# Editing an antibody Fv against a Hyphomicrobiales response regulator

The target was a response regulator from Hyphomicrobiales, possibly a single domain of the full protein. Its site combined helical surfaces, adjoining loops, a strand residue and the C-terminal end.

Target sequence: MGSDIVVLVVEDDVFQRLLAVDLVEAAGFTALEAKSGDEALKVLENRADISILFTDVRMPGDTNGLQLARFVSERYPCVQIIIVSGDTSPTDTSMPLGSAFFAKPYRDEQITRTLNRFATLH

Starting Fv: VH: QVQLQQSGAELVKPGASVKLSCTPSGFTVTSFELQWVKQRPEQGLEWIGRIVPVKGDIKYDPKFQGKATITADTSSNTAYLQLSSLTSEDTAVYYCASAGPGPPKVGGFAYWGQGTTVTVSS VL: DIEMTQSPSSLGVSVGEKVTMSCKSSQNLYDKILNVNLLAWYQQKPGQSPKLLIYWASTRASGVPDRFTGTGSGTDFTLTISSVKAEDLAVYYCQQNFNEPLTFGAGTKLELK

Modelled complex:
């Protein structure tokens, strides 16, 4: 089960979320979905096998994507993180160590390369 | 299940260095957040630091900065603790420990190595 | 750094007695997102590695007998052994997993009379 990698996609926009899910599945990995940071926390609580968090920064609710990424890096230390944003990049000091960041619109190739790199490290 | 196998006892002279190892069974070292813990004879437990090999993320208790160096090598599937400039205060049992493989929530160290005794004597 | 204070340092008890021991942290250990207190208890018998008993303040680790109970929240925590057995001779340590550096209490040594 070298491709037993589970990716949690967190994106509030339904079309962008479906595109991200398709990207993850095309890479050969299992995709789980959340439409908010709060929903992502519930998914993380209920699954012990999530290896990669793939999150948008701007989302409605109490937990935005950067807050989610920081929490995951602290409390799920082996989960690797991909952050995407339509806004200007956060500073390196606001991103967890080892996270990958991409500005929207991102190329599918960038995400696929990162997913594969993260997967081989597990 | 998971076993953390540690290297054998060390008898060393003051001023020398020693490198201790911790090898998980059945899982890659990148599946773990690995902790190092010191216990002096008839004393309590001290956290030295930890490594998240999948991210290359290393943290130390400030008391061990400059004394301890934590590394991991994926090709040998082993994490290491190096202790430098040894003194009698470094005589202790050194444990590696972890909450477990994969992306578990933080909680407690369910897995402990058997410990490596380091004795510093002239 | 979060300081962990355990009391008493040692206890003498008879088989069958109920035992309680205290662990206090210098800071609140409650994680409001996980909704748990990040406090663990370990048992260490002579010559052995520590063994996880309790995590998240009150959850028993796999294989731990139900005579071991963790309670408390925030800064005040208690480990209770409802009916001590001879095999419970050990030192008991609490540990916070809330912030690095992770820290342990000094231990409570349980001795049988």
């Amino acid at each position: 089960m070298g491709s037993d990698i589970v990716v949690l996609v967190v994106e509030d926009d339904v079309f962008q979320r479906l595109l991200a899910v398709d990207l993850v599945e095309a890479a050969g990995f299992t995709a789980l979905e959340a439409k908010s940071g709060d929903e992502a926390l519930k998914v993380l609580e209920n699954r012990a096998d999530i290896s990669i968090l793939f999150t948008d920064v701007r989302m409605p609710g109490d937990t935005n994507g950067l807050q989610l990424a920081r929490f995951v890096s602290e409390r799920y230390p082996c989960v690797q993180i991909i952050i995407v944003s339509g806004d200007t990049s956060p500073t390196d000091t606001s991103m967890p160590l080892g996270s990958a960041f991409f500005a929207k619109p991102y190329r599918d190739e960038q995400i696929t390369r990162t997913l594969n790199r993260f997967a081989t490290l597990h | 299940q998971v076993q953390l196998q540690q290297s054998g006892a060390e008898l060393v002279k003051p001023g020398a260095s020693v490198k201790l190892s911790c090898t998980p069974s059945g899982f890659t070292v990148t599946s773990f957040e690995l902790q190092w813990v010191k216990q002096r004879p008839e004393q309590g437990l001290e956290w030295i630091g930890r490594i998240v090999p999948v991210k290359g993320d290393i943290k130390y208790d400030p008391k061990f900065q400059g004394k301890a160096t934590i590394t991991a090598d994926t090709s040998s599937n082993t994490a290491y603790l190096q202790l430098s400039s040894l003194t009698s205060e470094d005589t202790a049992v050194y444990y590696c420990a972890s909450a477990g493989p994969g992306p578990p929530k933080v909680g407690g160290f369910a897995y402990w190595g058997q410990g490596t005794t380091v004795t510093v004597s002239s | 750094d979060i300081e962990m204070t355990q009391s008493p340092s040692s206890l003498g008890v008879s088989v069958g007695e109920k035992v309680t021991m205290s662990c206090k942290s210098s800071q609140n250990l409650y994680d409001k997102i996980l909704n748990v207190n990040l406090l663990a208890w370990y048992q260490q018998k002579p010559g052995q590695s520590p063994k996880l008993l309790i995590y998240w303040a009150s959850t028993r680790a796999s294989g731990v007998p139900d005579r071991f109970t963790g309670t408390g929240s925030g800064t005040d925590f208690t480990l209770t052994i409802s009916s001590v057995k001879a095999e419970d001779l050990a030192v008991y340590y609490c540990q916070q997993n809330f912030n690095e550096p992770l820290t342990f209490g000094a231990g409570t040594k349980l001795e049988l009379k």

All structures and binding outcomes reported here came from computation, not experiment. Residues are numbered sequentially along each chain, not by an antibody scheme. Binder residues carry VH or VL, and the rest belong to the target.

Initially, CDR-H2 lay against P77 to Q80, CDR-H1 reached L121, and CDR-H3, CDR-L1 and CDR-L3 converged on R75. Each variant was built from, and compared with, the best design so far, called the working design.

## VH K105P

What VH K105P did to predicted binding was strengthen it. In CDR-H3, proline rested against Y76 as lysine had, while VH V106 gained contact with P77 and VH P103 lost V79. A third consecutive proline may have stiffened the loop in a suitable shape. The edit was kept.

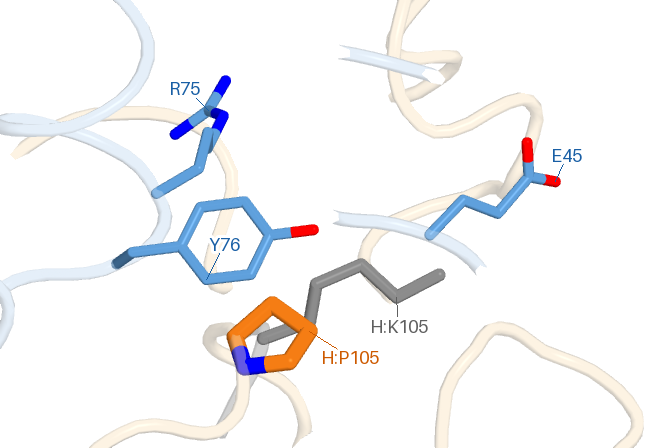
VH K105P with target E45, R75 and Y76, showing the old side chain in gray, the new one in orange and target residues in blue. Each close-up shows one of several predicted models, with close polar atoms joined by dashes; the text counts only contacts that most of the models share.

## VH V54S

The call for VH V54S was that predicted binding went up. Valine in CDR-H2 had touched Q80 and L121. Serine still met L121 and hydrogen-bonded to Q80, and VH T30 also settled against L121. A small hydroxyl probably suited the glutamine amide better than a branched hydrocarbon. The edit was carried forward.

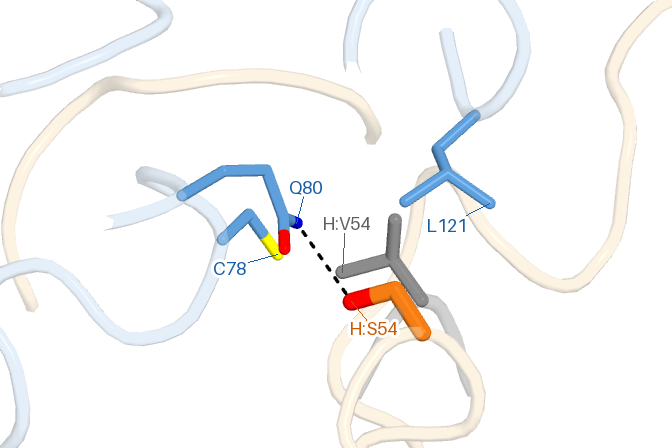
VH V54S with target C78, Q80 and L121.

## VL F98Y

In the VL F98Y variant, modelled binding was about as strong as in the working design. This CDR-L3 residue hydrogen-bonded to R75 through its backbone in both cases, so the added hydroxyl apparently contributed little. Phenylalanine stayed.

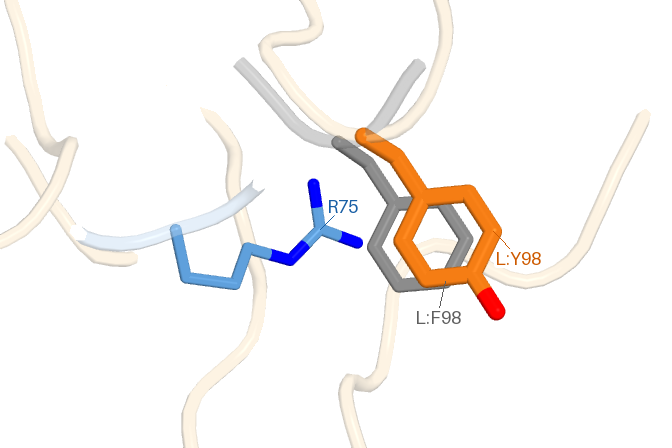
VL F98Y with target R75.

## VH G102P

In terms of predicted binding, VH G102P was a large step backward. The CDR-H3 glycine had only grazed C78 and H122, and the variant could not be placed reliably on the target. The loop may need a backbone conformation that glycine allows and proline forbids. The edit was dropped.

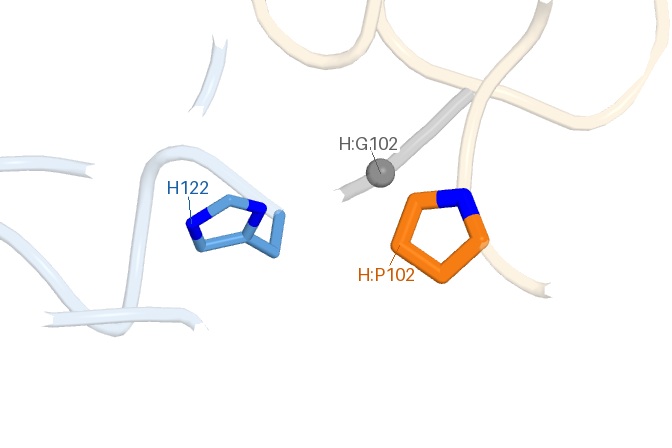
VH G102P laid onto the earlier design's pose, with target H122.

## VH T30G and VL L34V

Together, VH T30G and VL L34V sharply weakened predicted binding. The CDR-H1 threonine had touched L121 and hydrogen-bonded to its backbone, while the CDR-L1 leucine had covered F71, R75 and Y76. No dependable pose emerged. Shortening both side chains plausibly loosened two parts of the interface, but their shares could not be separated. Neither edit was kept.

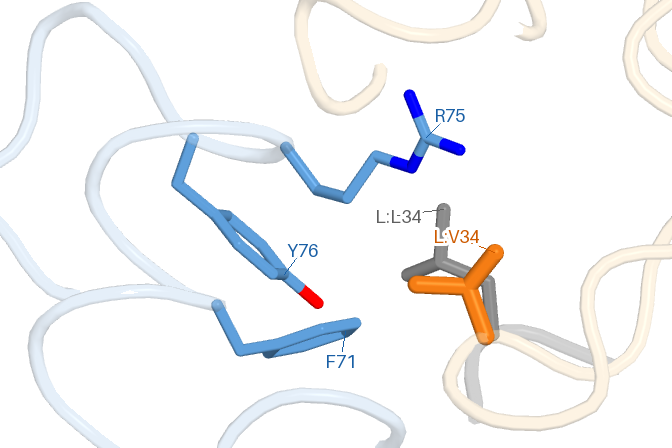
VL L34V laid onto the earlier design's pose, with target F71, R75 and Y76.

## VH V52Y

For VH V52Y, the computed call was that binding fell steeply. Valine in CDR-H2 had sat against P77, whereas the variant's placement was uncertain. The much larger tyrosine may not have fitted so near the target loop. Valine was retained.

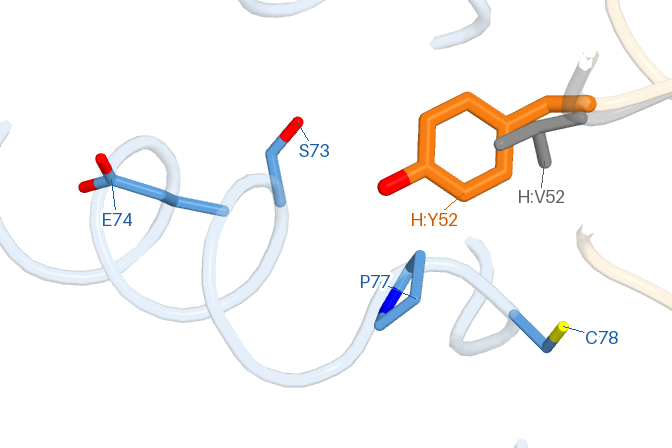
VH V52Y laid onto the earlier design's pose, with target S73, E74, P77 and C78.

## VH E33A and VL L102Y

With VH E33A and VL L102Y, predicted binding was about as strong as before, although the pose changed. In CDR-H1, glutamate had touched P77, while alanine met T120 and formed a backbone-to-backbone hydrogen bond with H122. In CDR-L3, leucine had lacked a steady contact, while tyrosine hydrogen-bonded to T120 and leaned on L121. This arrangement around the target's C-terminus offered no evident advantage, and the pair was set aside.

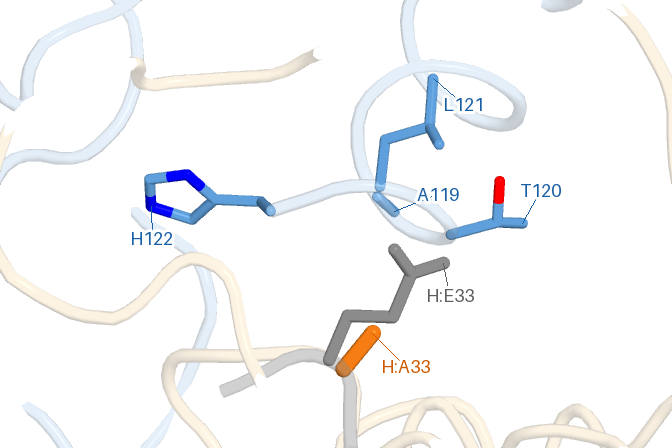
VH E33A with the old binder laid onto the new pose, beside target A119, T120, L121 and H122.

## VH S31R and VL D31E

In modelled binding, VH S31R with VL D31E was an improvement over the working design. The CDR-H1 serine had only brushed C78, L121 and H122, whereas arginine lay against H122. In CDR-L1, glutamate preserved the salt bridge to R75, and elsewhere VH P103 gained S51. The longer reach of either side chain could have helped, but neither was tested alone. Both edits were kept.

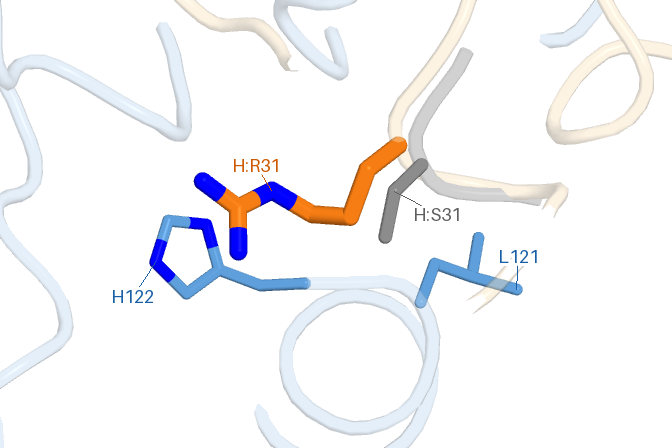
VH S31R with target L121 and H122.

## VH P103F and VL L38F

What VH P103F and VL L38F did to predicted binding was weaken it. The CDR-H3 phenylalanine kept proline's contacts with D49, I50 and S51 and added C78, V79 and H122. The CDR-L1 phenylalanine met R75 as leucine had. VL E31 gained F71, but VH V106 lost its packing against R75. Reduced loop rigidity or crowding near R75 may have outweighed the broader contact. Both edits were dropped.

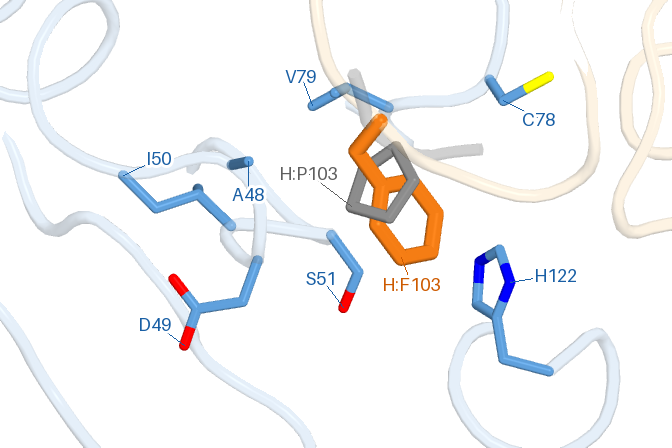
VH P103F with target A48, D49, I50, S51, C78, V79 and H122.

## VL N99D

The call for VL N99D was that predicted binding stayed roughly flat. Asparagine in CDR-L3 had scarcely reached E74, and aspartate placed a like charge near it. Any repulsion seemed minor, perhaps because solvent screened this edge of the interface. Asparagine remained.

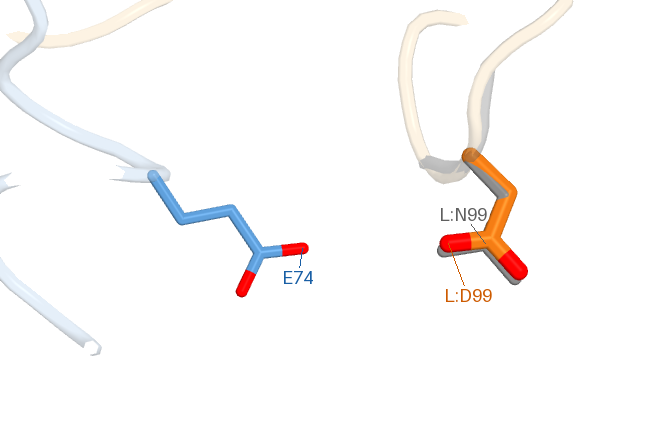
VL N99D with target E74.

## VH S54K

In the VH S54K variant, the modelled bond with the target was far weaker than in the working design. Lysine touched Q80 and L121 but exchanged serine's hydrogen bond to Q80 for one to the C78 backbone. Packing of VH T30 against L121 and of VH K55 against G98 disappeared. The long, charged side chain probably disturbed a CDR-H2 position that had accommodated valine and preferred serine. Serine stayed.

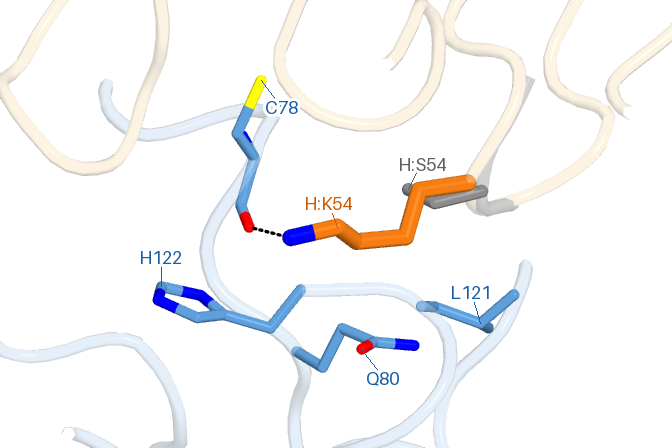
VH S54K with target C78, Q80, L121 and H122.

## VL I33V

For predicted binding, VL I33V was neither a clear gain nor a clear loss. Valine in CDR-L1 reached L41 and F71 just as isoleucine had, suggesting that the extra carbon was dispensable on this hydrophobic patch. The working design was unchanged.

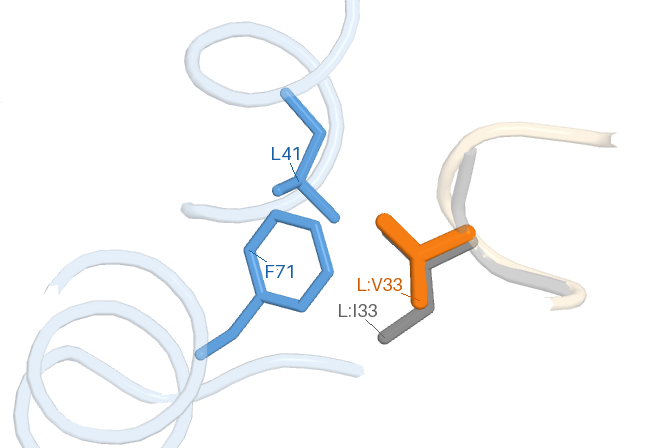
VL I33V with target L41 and F71.

## VL L34K

The effect of VL L34K was to weaken computed binding. Lysine in CDR-L1 retained leucine's contact with F71 but not those with R75 and Y76. Although the VL N97 backbone gained a hydrogen bond to R75, the arginine lost its salt bridge with VL E31 and its packing with VH V106. A nearby positive charge in place of hydrophobic cover probably unsettled R75. Leucine was retained.

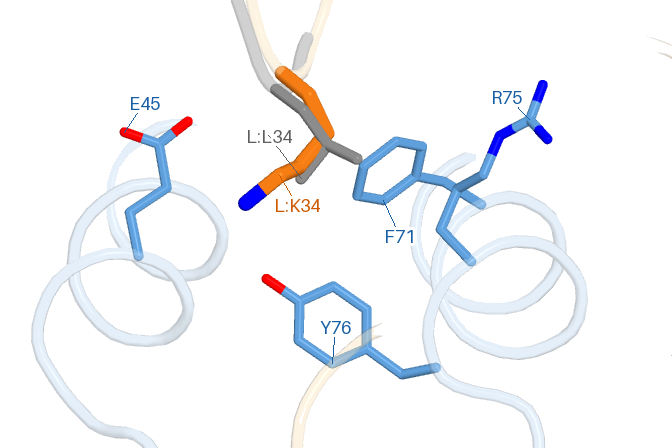
VL L34K with target E45, F71, R75 and Y76.

## VH F32L and VH P105F

For VH F32L with VH P105F, the prediction was that binding dropped sharply. In CDR-H1, leucine only skimmed C78, like the phenylalanine before it. In CDR-H3, the new phenylalanine added R75 to proline's Y76 contact, but VH P103 lost S51 and VH V106 lost P77. This suggested a shifted CDR-H3, though the CDR-H1 edit could also have disturbed the Fv's own packing. Neither was kept.

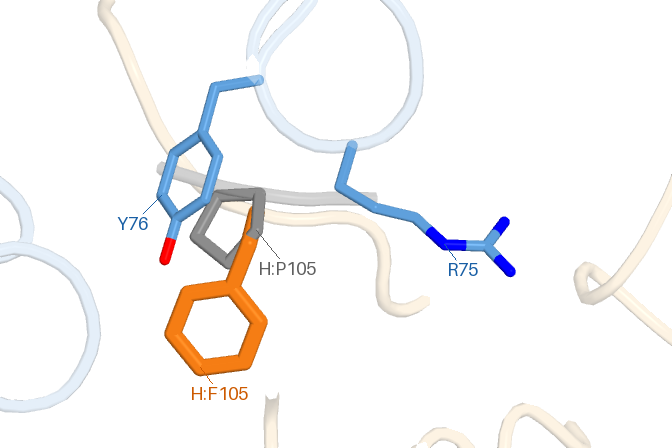
VH P105F with target R75 and Y76.

## VL I33L

In the VL I33L variant, binding was expected to be about as strong as in the working design. Leucine preserved the CDR-L1 contacts with L41 and F71, and VL E31 also reached F71. Like the valine result, this implied a patch tolerant of different aliphatic shapes. Isoleucine stayed.

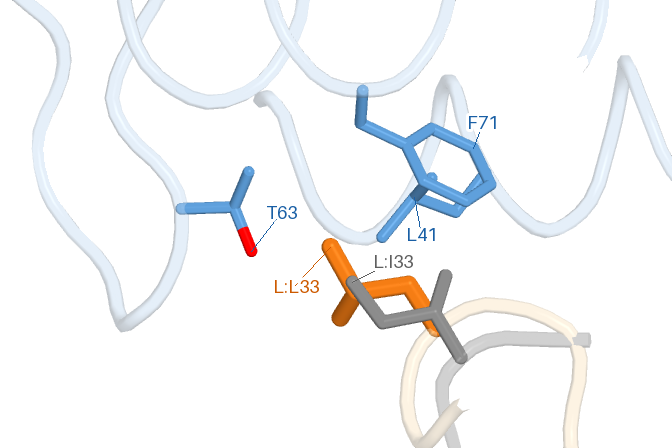
VL I33L with target L41, T63 and F71.

## VH V106K

In terms of predicted binding, VH V106K was a major step backward. The CDR-H3 valine had nestled against R75 and P77, with a backbone-to-backbone hydrogen bond to R75. Lysine still touched R75 but lost P77 and bonded to the E74 backbone instead. VH P103 also left D49, I50 and S51, suggesting that a long cation beside R75 displaced the loop. The edit was dropped.

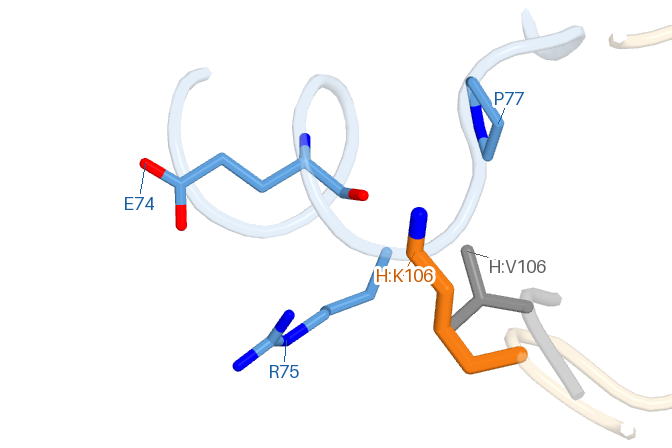
VH V106K with target E74, R75 and P77.

## VH P104F

What VH P104F did to modelled binding was leave it essentially as it was. Proline in CDR-H3 had made glancing contact with A48 and Y76, and phenylalanine added only equally faint contact with R75 and P77. The ring apparently found no firm surface to rest on. Proline remained.

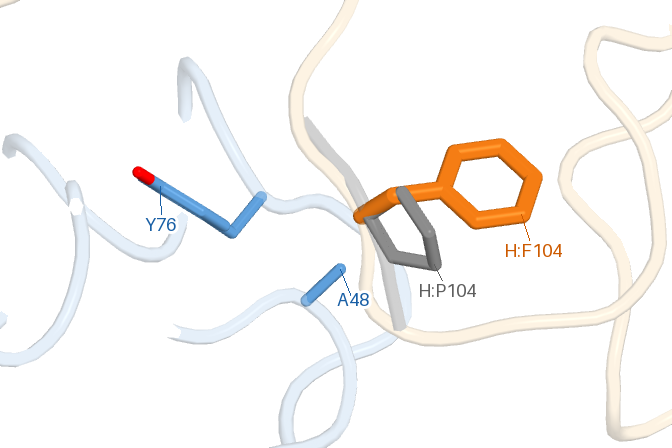
VH P104F with target A48 and Y76.

## The final design and the target's preferences

The best design carried VH S31R, VH V54S, VH K105P and VL D31E. It was predicted to bind far better than the starting Fv, and its interface was modelled with confidence.

Final Fv: VH: QVQLQQSGAELVKPGASVKLSCTPSGFTVTRFELQWVKQRPEQGLEWIGRIVPSKGDIKYDPKFQGKATITADTSSNTAYLQLSSLTSEDTAVYYCASAGPGPPPVGGFAYWGQGTTVTVSS VL: DIEMTQSPSSLGVSVGEKVTMSCKSSQNLYEKILNVNLLAWYQQKPGQSPKLLIYWASTRASGVPDRFTGTGSGTDFTLTISSVKAEDLAVYYCQQNFNEPLTFGAGTKLELK

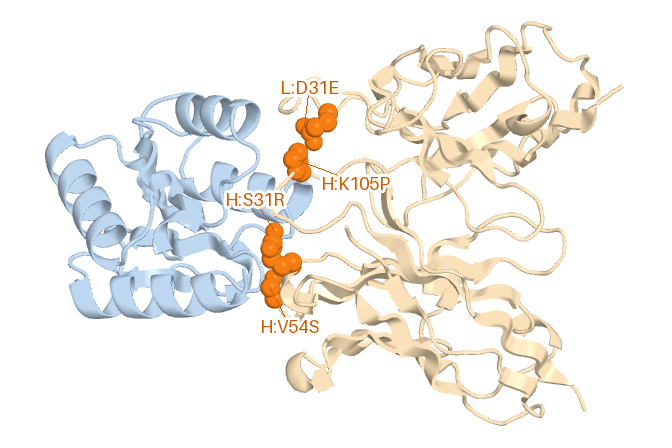
The whole final complex, with the target in pale blue, the binder in pale orange and side chains that differ from the start as orange spheres.

The predictions favored a binder that enclosed R75 and covered neighboring F71, Y76 and P77. This meant an acidic side chain at VL 31, leucines at VL 34 and VL 38, valines at VH 52 and VH 106, and backbone hydrogen bonds from VH 106 and VL 98. CDR-H3 fared best with glycine at VH 102 and prolines at VH 103 and VH 105. Across the rest of the site, the favored design paired a small hydroxyl at VH 54 with Q80, bonded VH K55 and VH T30 to the target backbone, and laid VH R31 against H122, although that arginine's benefit was seen only alongside VL E31.

Similar aliphatic residues were interchangeable at VL 33, and the edits tried at VL 98, VL 99 and VH 104 mattered little. The predictions disfavored lysine at VH 54, VH 106 or VL 34, tyrosine at VH 52 and proline at VH 102. Paired edits that shortened VH T30 and VL L34, or put phenylalanine at VH 103 or VH 105, also lowered predicted binding, even when the new ring touched more of the target.